Editing a nanobody against an Hpt domain

The target is an Hpt domain-containing protein from Neolewinella agarilytica, possibly just one domain of it: MASGDLSFKQELIDVYLRDLTQMKRQLSKAFSERDFVSLKRVFHTLKSNAKVLGSDSLSALCLVLEKASEGKDLKRVASLLPEFSSQVKMHERDLKKSIKGLS

The starting nanobody is: EVQLVESGGGLVQAGGSLRLFCAASGFTDKDHVDAWLRQAPGKRREWVALILHDQFIAYADSVKDRFTISRDNAKNTVSLQMNSLKPEDTAIYFCARLEQGFKILWGQGTQVTVSS

Backbone model:
Amino acid sequence: MASGDLSFKQELIDVYLRDLTQMKRQLSKAFSERDFVSLKRVFHTLKSNAKVLGSDSLSALCLVLEKASEGKDLKRVASLLPEFSSQVKMHERDLKKSIKGLS
Amino acid sequence: EVQLVESGGGLVQAGGSLRLFCAASGFTDKDHVDAWLRQAPGKRREWVALILHDQFIAYADSVKDRFTISRDNAKNTVSLQMNSLKPEDTAIYFCARLEQGFKILWGQGTQVTVSS
């Protein structure tokens, strides 16, 4: 039971970290192209994933960014990107640490 | 009260197909990850397939291109279509759901036996 849980968590986190890398590329492209539809979609998805994977703070920030994207408020999105980048890095670090702590 | 119940297991000849179902009830969270894992006799439980948000899907290399995971949110079910079955696929298959805070919910499992 416990080792099956660890294996599942490890694989899920690995899959999610790869997906997160893809989402960061999508966000970078969408921001440079002022593609608010894509910005809203990716922030919406990350809001949900971050909540499931234990980052309420990143999830809350993604909600703000999703709403700013829906409102086509590029200035607000840009102003929040440094905090978003910081929160993503912390989320990634915490996930990697949780795998090591379970080993 | 949260329950996951697997069904669809059984005995099948090598090369055959089976479809497993996982019914979920009592869940209130809309954000979750669903997965299938399996445990063969004498081996550790291993993941088989998982589905994240919006159909982001991953498979273990051993089942890639033979198994397909799908989710029906309206029926709150997850299924695993297993084609081209091999004796090595013989295992107890478990569905699992990851909810907020890394809470993992497990079903009781369903036996799949692939005869040569």

The site is mostly helical, with hydrophobic Phe8, Leu12, Val15 and Val52 among charged residues such as Glu11, Asp19 and Lys51. Numbering is sequential along each chain, not by an antibody scheme. All structures and outcomes here are computed predictions, untested by experiment. Each design edits the template, the best nanobody so far.

The first design changes Phe102 to Gly in CDR3, removing a ring that lies against the target's Lys9, Ile13, Leu53 and Leu95. When this edit enters the template, predicted binding holds steady. Glycine makes no lasting contact, so the ring apparently contributes less than its packing suggests. The template stays.

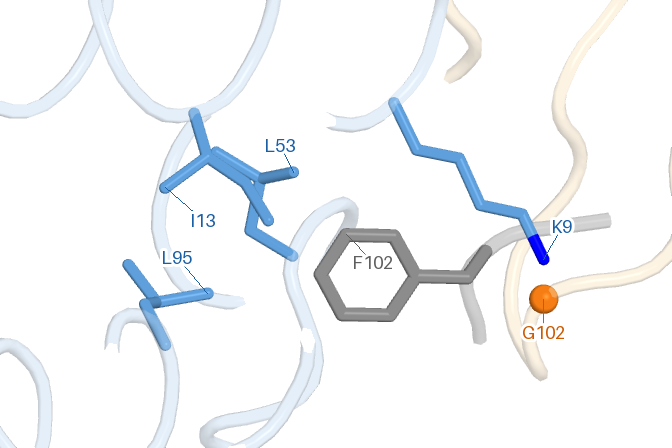
Phe102 to Gly near target Lys9, Ile13, Leu53 and Leu95, with the old side chain gray, the new residue orange and the target's residues blue. Dashes in these pictures mark polar contacts in a single prediction; only those that persist from model to model count as bonds in the text.

Next come Asp31 to Trp in CDR1 and Phe56 to Lys in CDR2. The aspartate hydrogen-bonds to target Ser48, and the phenylalanine rests on target Val15 and Asp19. The pair weakens predicted binding and is dropped. The nanobody has no reliable placement, so the cause could be tryptophan's bulk, the lost ring or both.

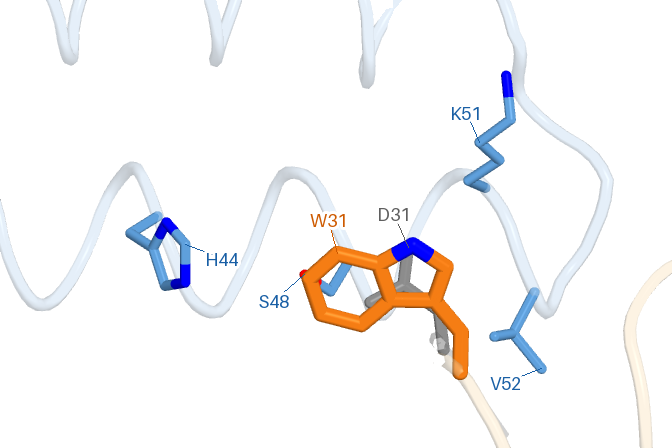
Asp31 to Trp, with target His44, Ser48, Lys51 and Val52.

Ala35 to Gly removes a CDR1 methyl group that touches target Phe8. This variant will presumably bind on par with the template, which is retained. The contact disappears, but other binder residues, including Leu37 and Leu98, meet Phe8 in the template and may make it dispensable.

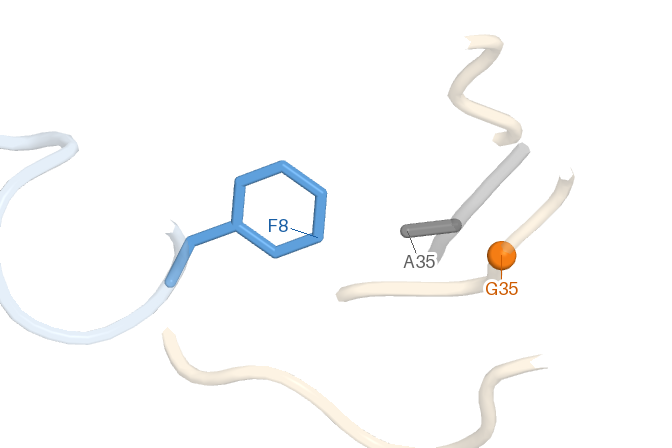
Ala35 to Gly beside target Phe8.

Gly101 to His and Phe102 to Leu alter adjacent CDR3 positions. The glycine grazes target Lys51 and Val52, while the phenylalanine occupies its patch around Ile13 and Leu53. With both introduced, predicted binding improves, and this becomes the template. Both new residues form backbone-to-backbone hydrogen bonds with target Val52, and His101 also lies against Gly54 and hydrogen-bonds to Asp56. Securing the loop this way plausibly outweighs the lost ring contacts and a lost bond from binder Trp106 to target Asp5, though neither edit can be credited alone.

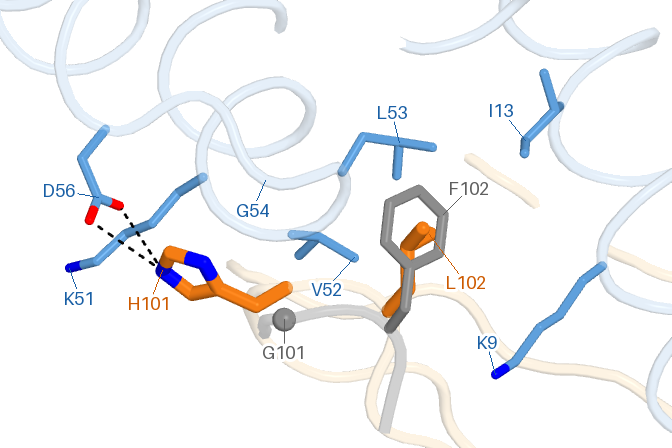
Gly101 to His and Phe102 to Leu, with target Lys51, Val52, Leu53, Gly54 and Asp56.

Ala35 to Pro revisits the small residue against target Phe8. The edit weakens modelled binding and is discarded. Proline loses that contact, but so did glycine without penalty. The likelier trouble is that proline restricts the backbone and lacks an amide hydrogen, which suits a nanobody's strands poorly.

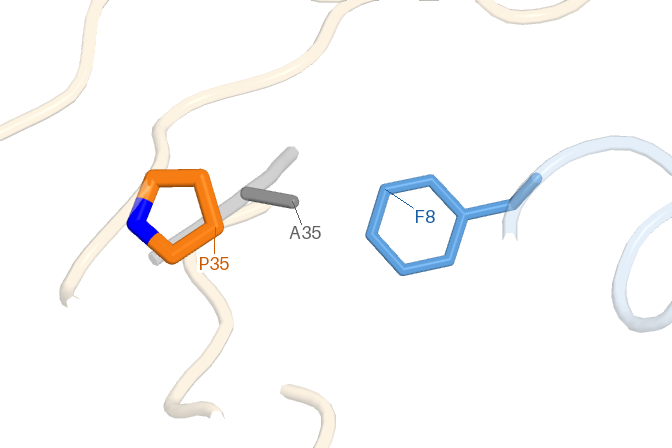
Ala35 to Pro beside target Phe8.

Another design combines Ala58 to Tyr in CDR2 with Glu99 to Ile in CDR3. The alanine touches target Val15, and the glutamate only brushes target Val52. The variant is expected to match the template and is not adopted. Tyr58 keeps Val15 and hydrogen-bonds to target Asp19, while Ile99 remains marginal. Binder Phe56 loses Val15, so the tyrosine may be trading one contact for another.

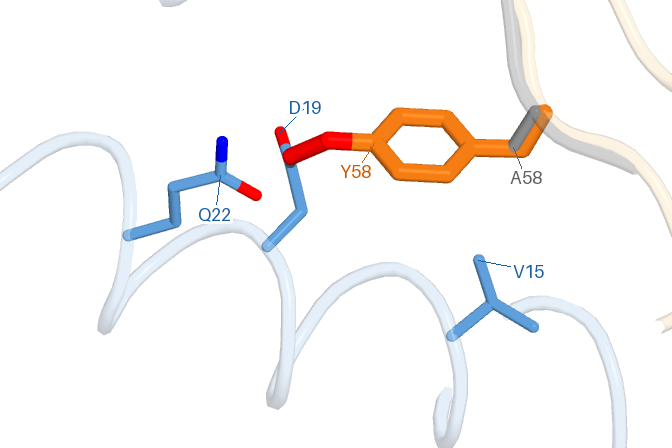
Ala58 to Tyr, with target Val15, Asp19 and Gln22, the old binder superposed on the new pose.

Ala58 to Gly takes away the same methyl group on target Val15. When it is introduced, predicted binding declines, so alanine stays. Glycine has no persistent target contact, and lost packing or a looser backbone could account for the cost.

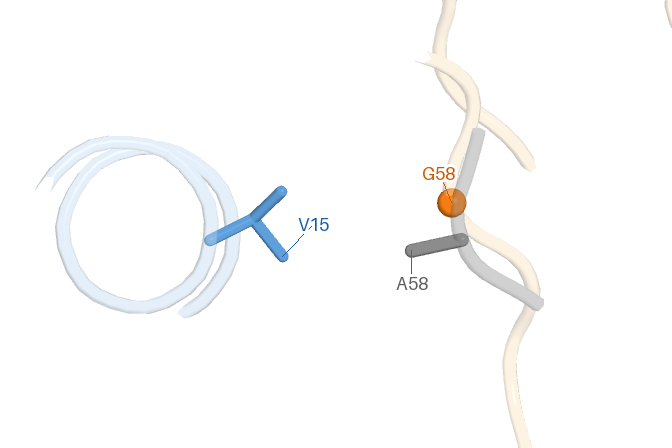
Ala58 to Gly beside target Val15.

Gln100 to Asp and His101 to Asp put two acids in CDR3. The glutamine lies against target Lys51, and the histidine engages target Val52, Gly54 and Asp56. Together they weaken predicted binding and are left behind. No dependable pose emerges. I suspect Asp101, which would face Asp56 with a like charge, but the edits are not separated.

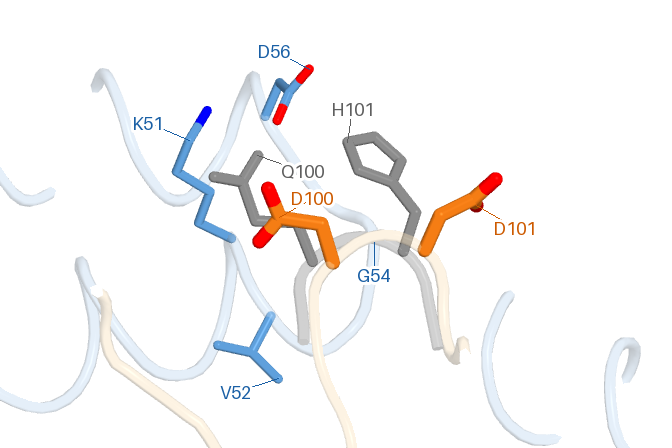
Gln100 to Asp and His101 to Asp, with target Lys51, Val52, Gly54 and Asp56.

Asp31 to Gln replaces the hydrogen-bond partner of target Ser48, while Leu52 to Phe enlarges a CDR2 residue touching target Tyr16. This variant will presumably bind about as well as the template, which stands. Gln31 still touches Ser48 but loses the bond, and Phe52 spreads across target Leu12, Val15, Tyr16 and Asn49. Binder Trp47 also leaves target Phe8, so gains and losses may cancel.

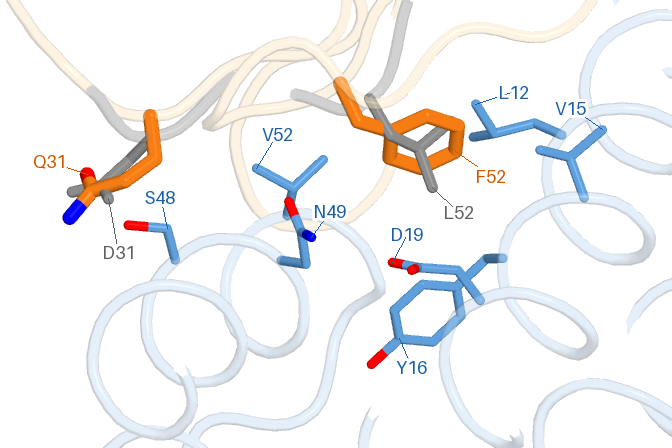
Asp31 to Gln and Leu52 to Phe, with target Leu12, Val15, Tyr16, Ser48 and Asn49.

Leu52 to Glu and Gln100 to Glu replace the residues against target Tyr16 and Lys51, respectively. With these in the template, predicted binding declines, and the pair is dropped. The pose is too uncertain to read contacts from. A carboxylate at binder position 52 would sit among largely hydrophobic neighbours and near target Asp19, a plausible liability.

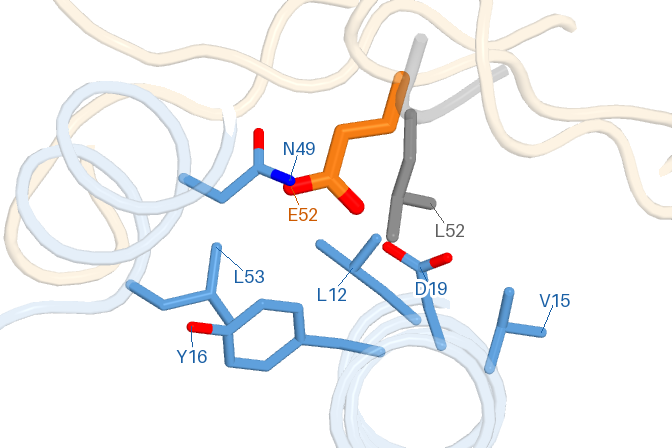
Leu52 to Glu, with target Leu12, Val15, Tyr16 and Asp19, the variant superposed on the earlier design's pose.

Glu99 to Leu changes the CDR3 residue that skims target Val52. The edit improves predicted binding and joins the template. Leucine hardly touches Val52 either, so direct contact does not explain it. Binder His101 gains a backbone-to-backbone bond with target Lys51, suggesting a better-seated loop. Isoleucine here brought no gain alongside Tyr58, so hydrophobicity alone may not suffice.

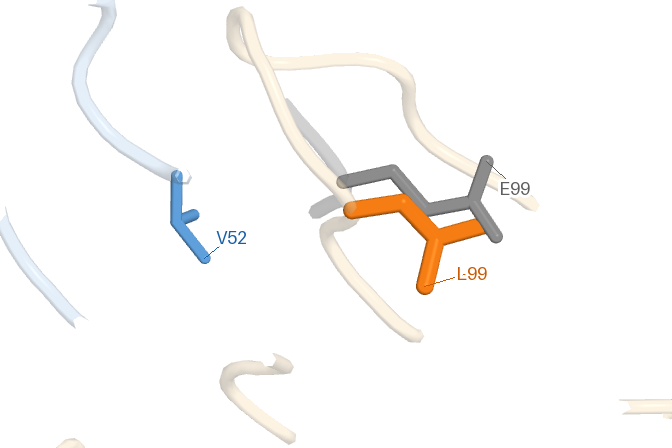
Glu99 to Leu beside target Val52.

Gln100 to Glu now comes alone, at the residue lying against target Lys51. The variant is predicted to bind more strongly and becomes the template. Glu100 keeps the packing and adds a salt bridge to the lysine, the likely source of the gain. That points toward Glu52 as the problem in the earlier pair, although the template has since acquired Leu99.

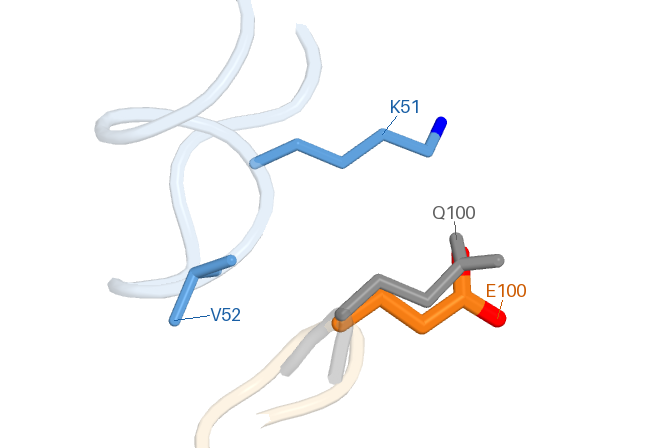
Gln100 to Glu, with target Lys51 and Val52.

Ala58 to Ser is then paired with Leu98 to Pro in CDR3. The alanine by now only grazes target Val15, while the leucine contacts target Phe8, Leu12 and Val52. When both are introduced, predicted binding improves, and both carry forward. Ser58 hydrogen-bonds to target Glu11 and Arg18, Pro98 retains only Leu12, and binder Asp31 gains a bond to target Thr45. The hydroxyl suits its charged neighbours and proline may stiffen the loop, but their shares are unknown.

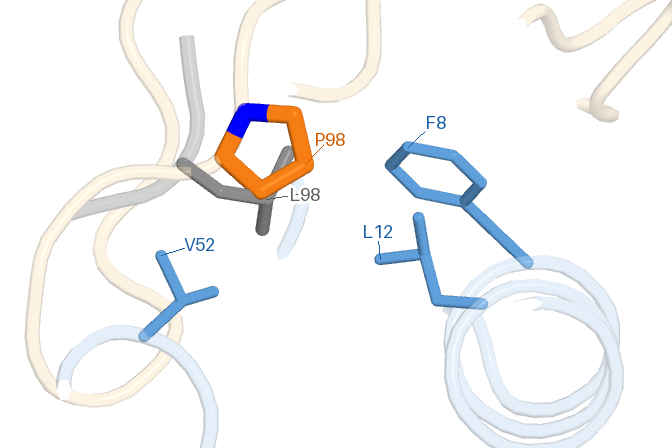
Leu98 to Pro, with target Phe8, Leu12 and Val52.

Ala35 to Ser comes with Gln55 to Val in CDR2. The alanine touches target Phe8, and the glutamine hydrogen-bonds to target Gln22. The pair has essentially no effect on predicted binding and is not kept. Serine preserves the Phe8 contact, while valine cannot make the side-chain bond and scarcely reaches Gln22, suggesting that bond matters little.

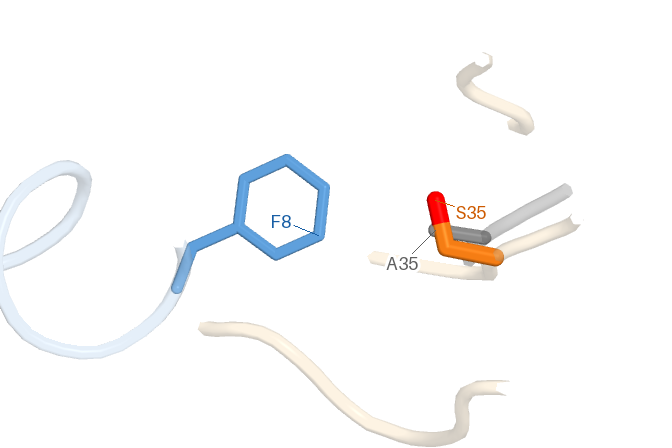
Ala35 to Ser beside target Phe8.

His53 to Lys and Phe56 to Lys add two positive charges to CDR2. The histidine hydrogen-bonds to target Asp19, and the ring covers target Arg18, Asp19 and Gln22. This variant will presumably bind far more weakly, and the template stays. Lys53 turns to target Ser48, and Lys56 keeps only Asp19. Binder Asp54 ends up near that like charge, and Asp31 loses target Thr45. The lysines seem to disrupt a fitted surface without forming salt bridges in return.

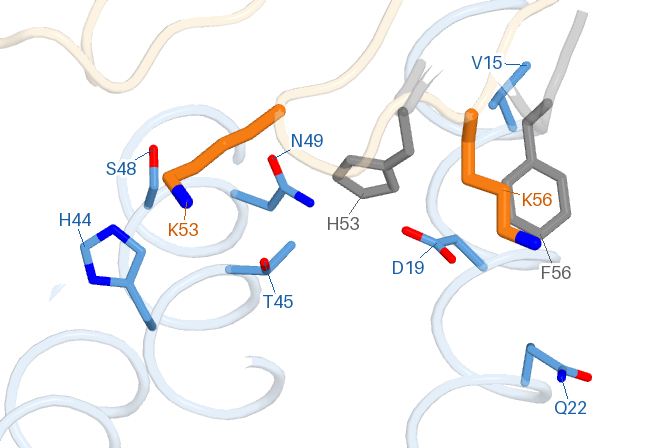
His53 to Lys and Phe56 to Lys, with target Val15, Asp19, Gln22 and Ser48.

Asp54 to Ser changes a CDR2 residue with no consistent target contact. Once it is introduced, predicted binding declines, so aspartate is retained. Serine does hydrogen-bond to target Asp19, but binder Asp31 loses Thr45 and binder Val33 loses Leu12. The new bond may come at the price of shifting CDR1.

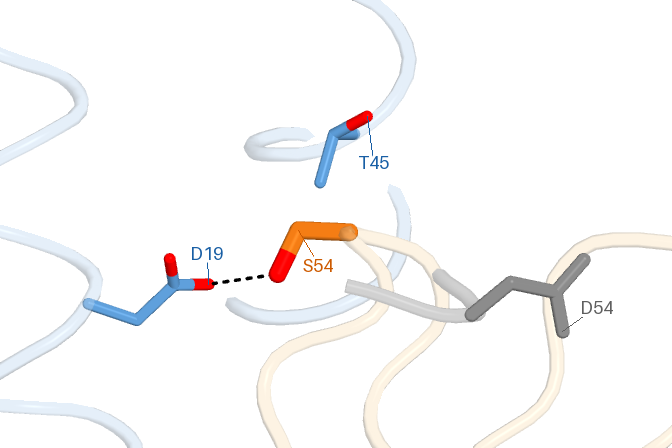
Asp54 to Ser, with target Asp19 and Thr45, the old binder superposed on the new pose.

The best design carries Ala58 to Ser, Leu98 to Pro, Glu99 to Leu, Gln100 to Glu, Gly101 to His and Phe102 to Leu. It is predicted to bind far better than the start, with a confidently modelled interface: EVQLVESGGGLVQAGGSLRLFCAASGFTDKDHVDAWLRQAPGKRREWVALILHDQFISYADSVKDRFTISRDNAKNTVSLQMNSLKPEDTAIYFCARPLEHLKILWGQGTQVTVSS

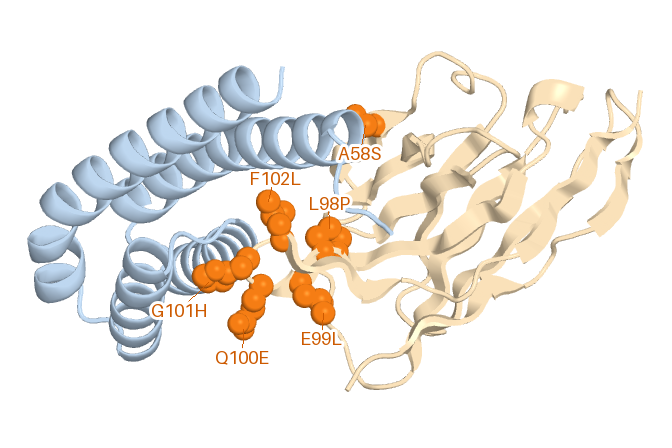
The final complex, with the target pale blue, the binder pale orange and side chains that differ from the start as orange spheres.

For this target, the predictions favor hydrophobic cover over Phe8, Leu12, Val15 and Tyr16, supplied by binder Val33, Leu37, Trp47, Leu50, Leu52, Pro98 and Ile104. In CDR3 they favor backbone pairing with target Lys51 and Val52 through His101 and Leu102, with the histidine reaching target Asp56. Leucine is preferred at 99 and glutamate at 100, although the latter's salt bridge to Lys51 does not persist in the final model. Around this core, the best design places a small hydroxyl at 58 by target Glu11 and Arg18, Asp31 by His44 and Thr45, and His53 and an aromatic residue at 56 by Asp19.

The predictions disfavor proline at binder position 35, glycine at 58 and serine at 54. They also disfavor lysine at 53 and 56, tryptophan at 31 and acids at 52 or 101, though these were seen only in paired edits. An added contact is not enough in itself, since it can cost others elsewhere on the interface.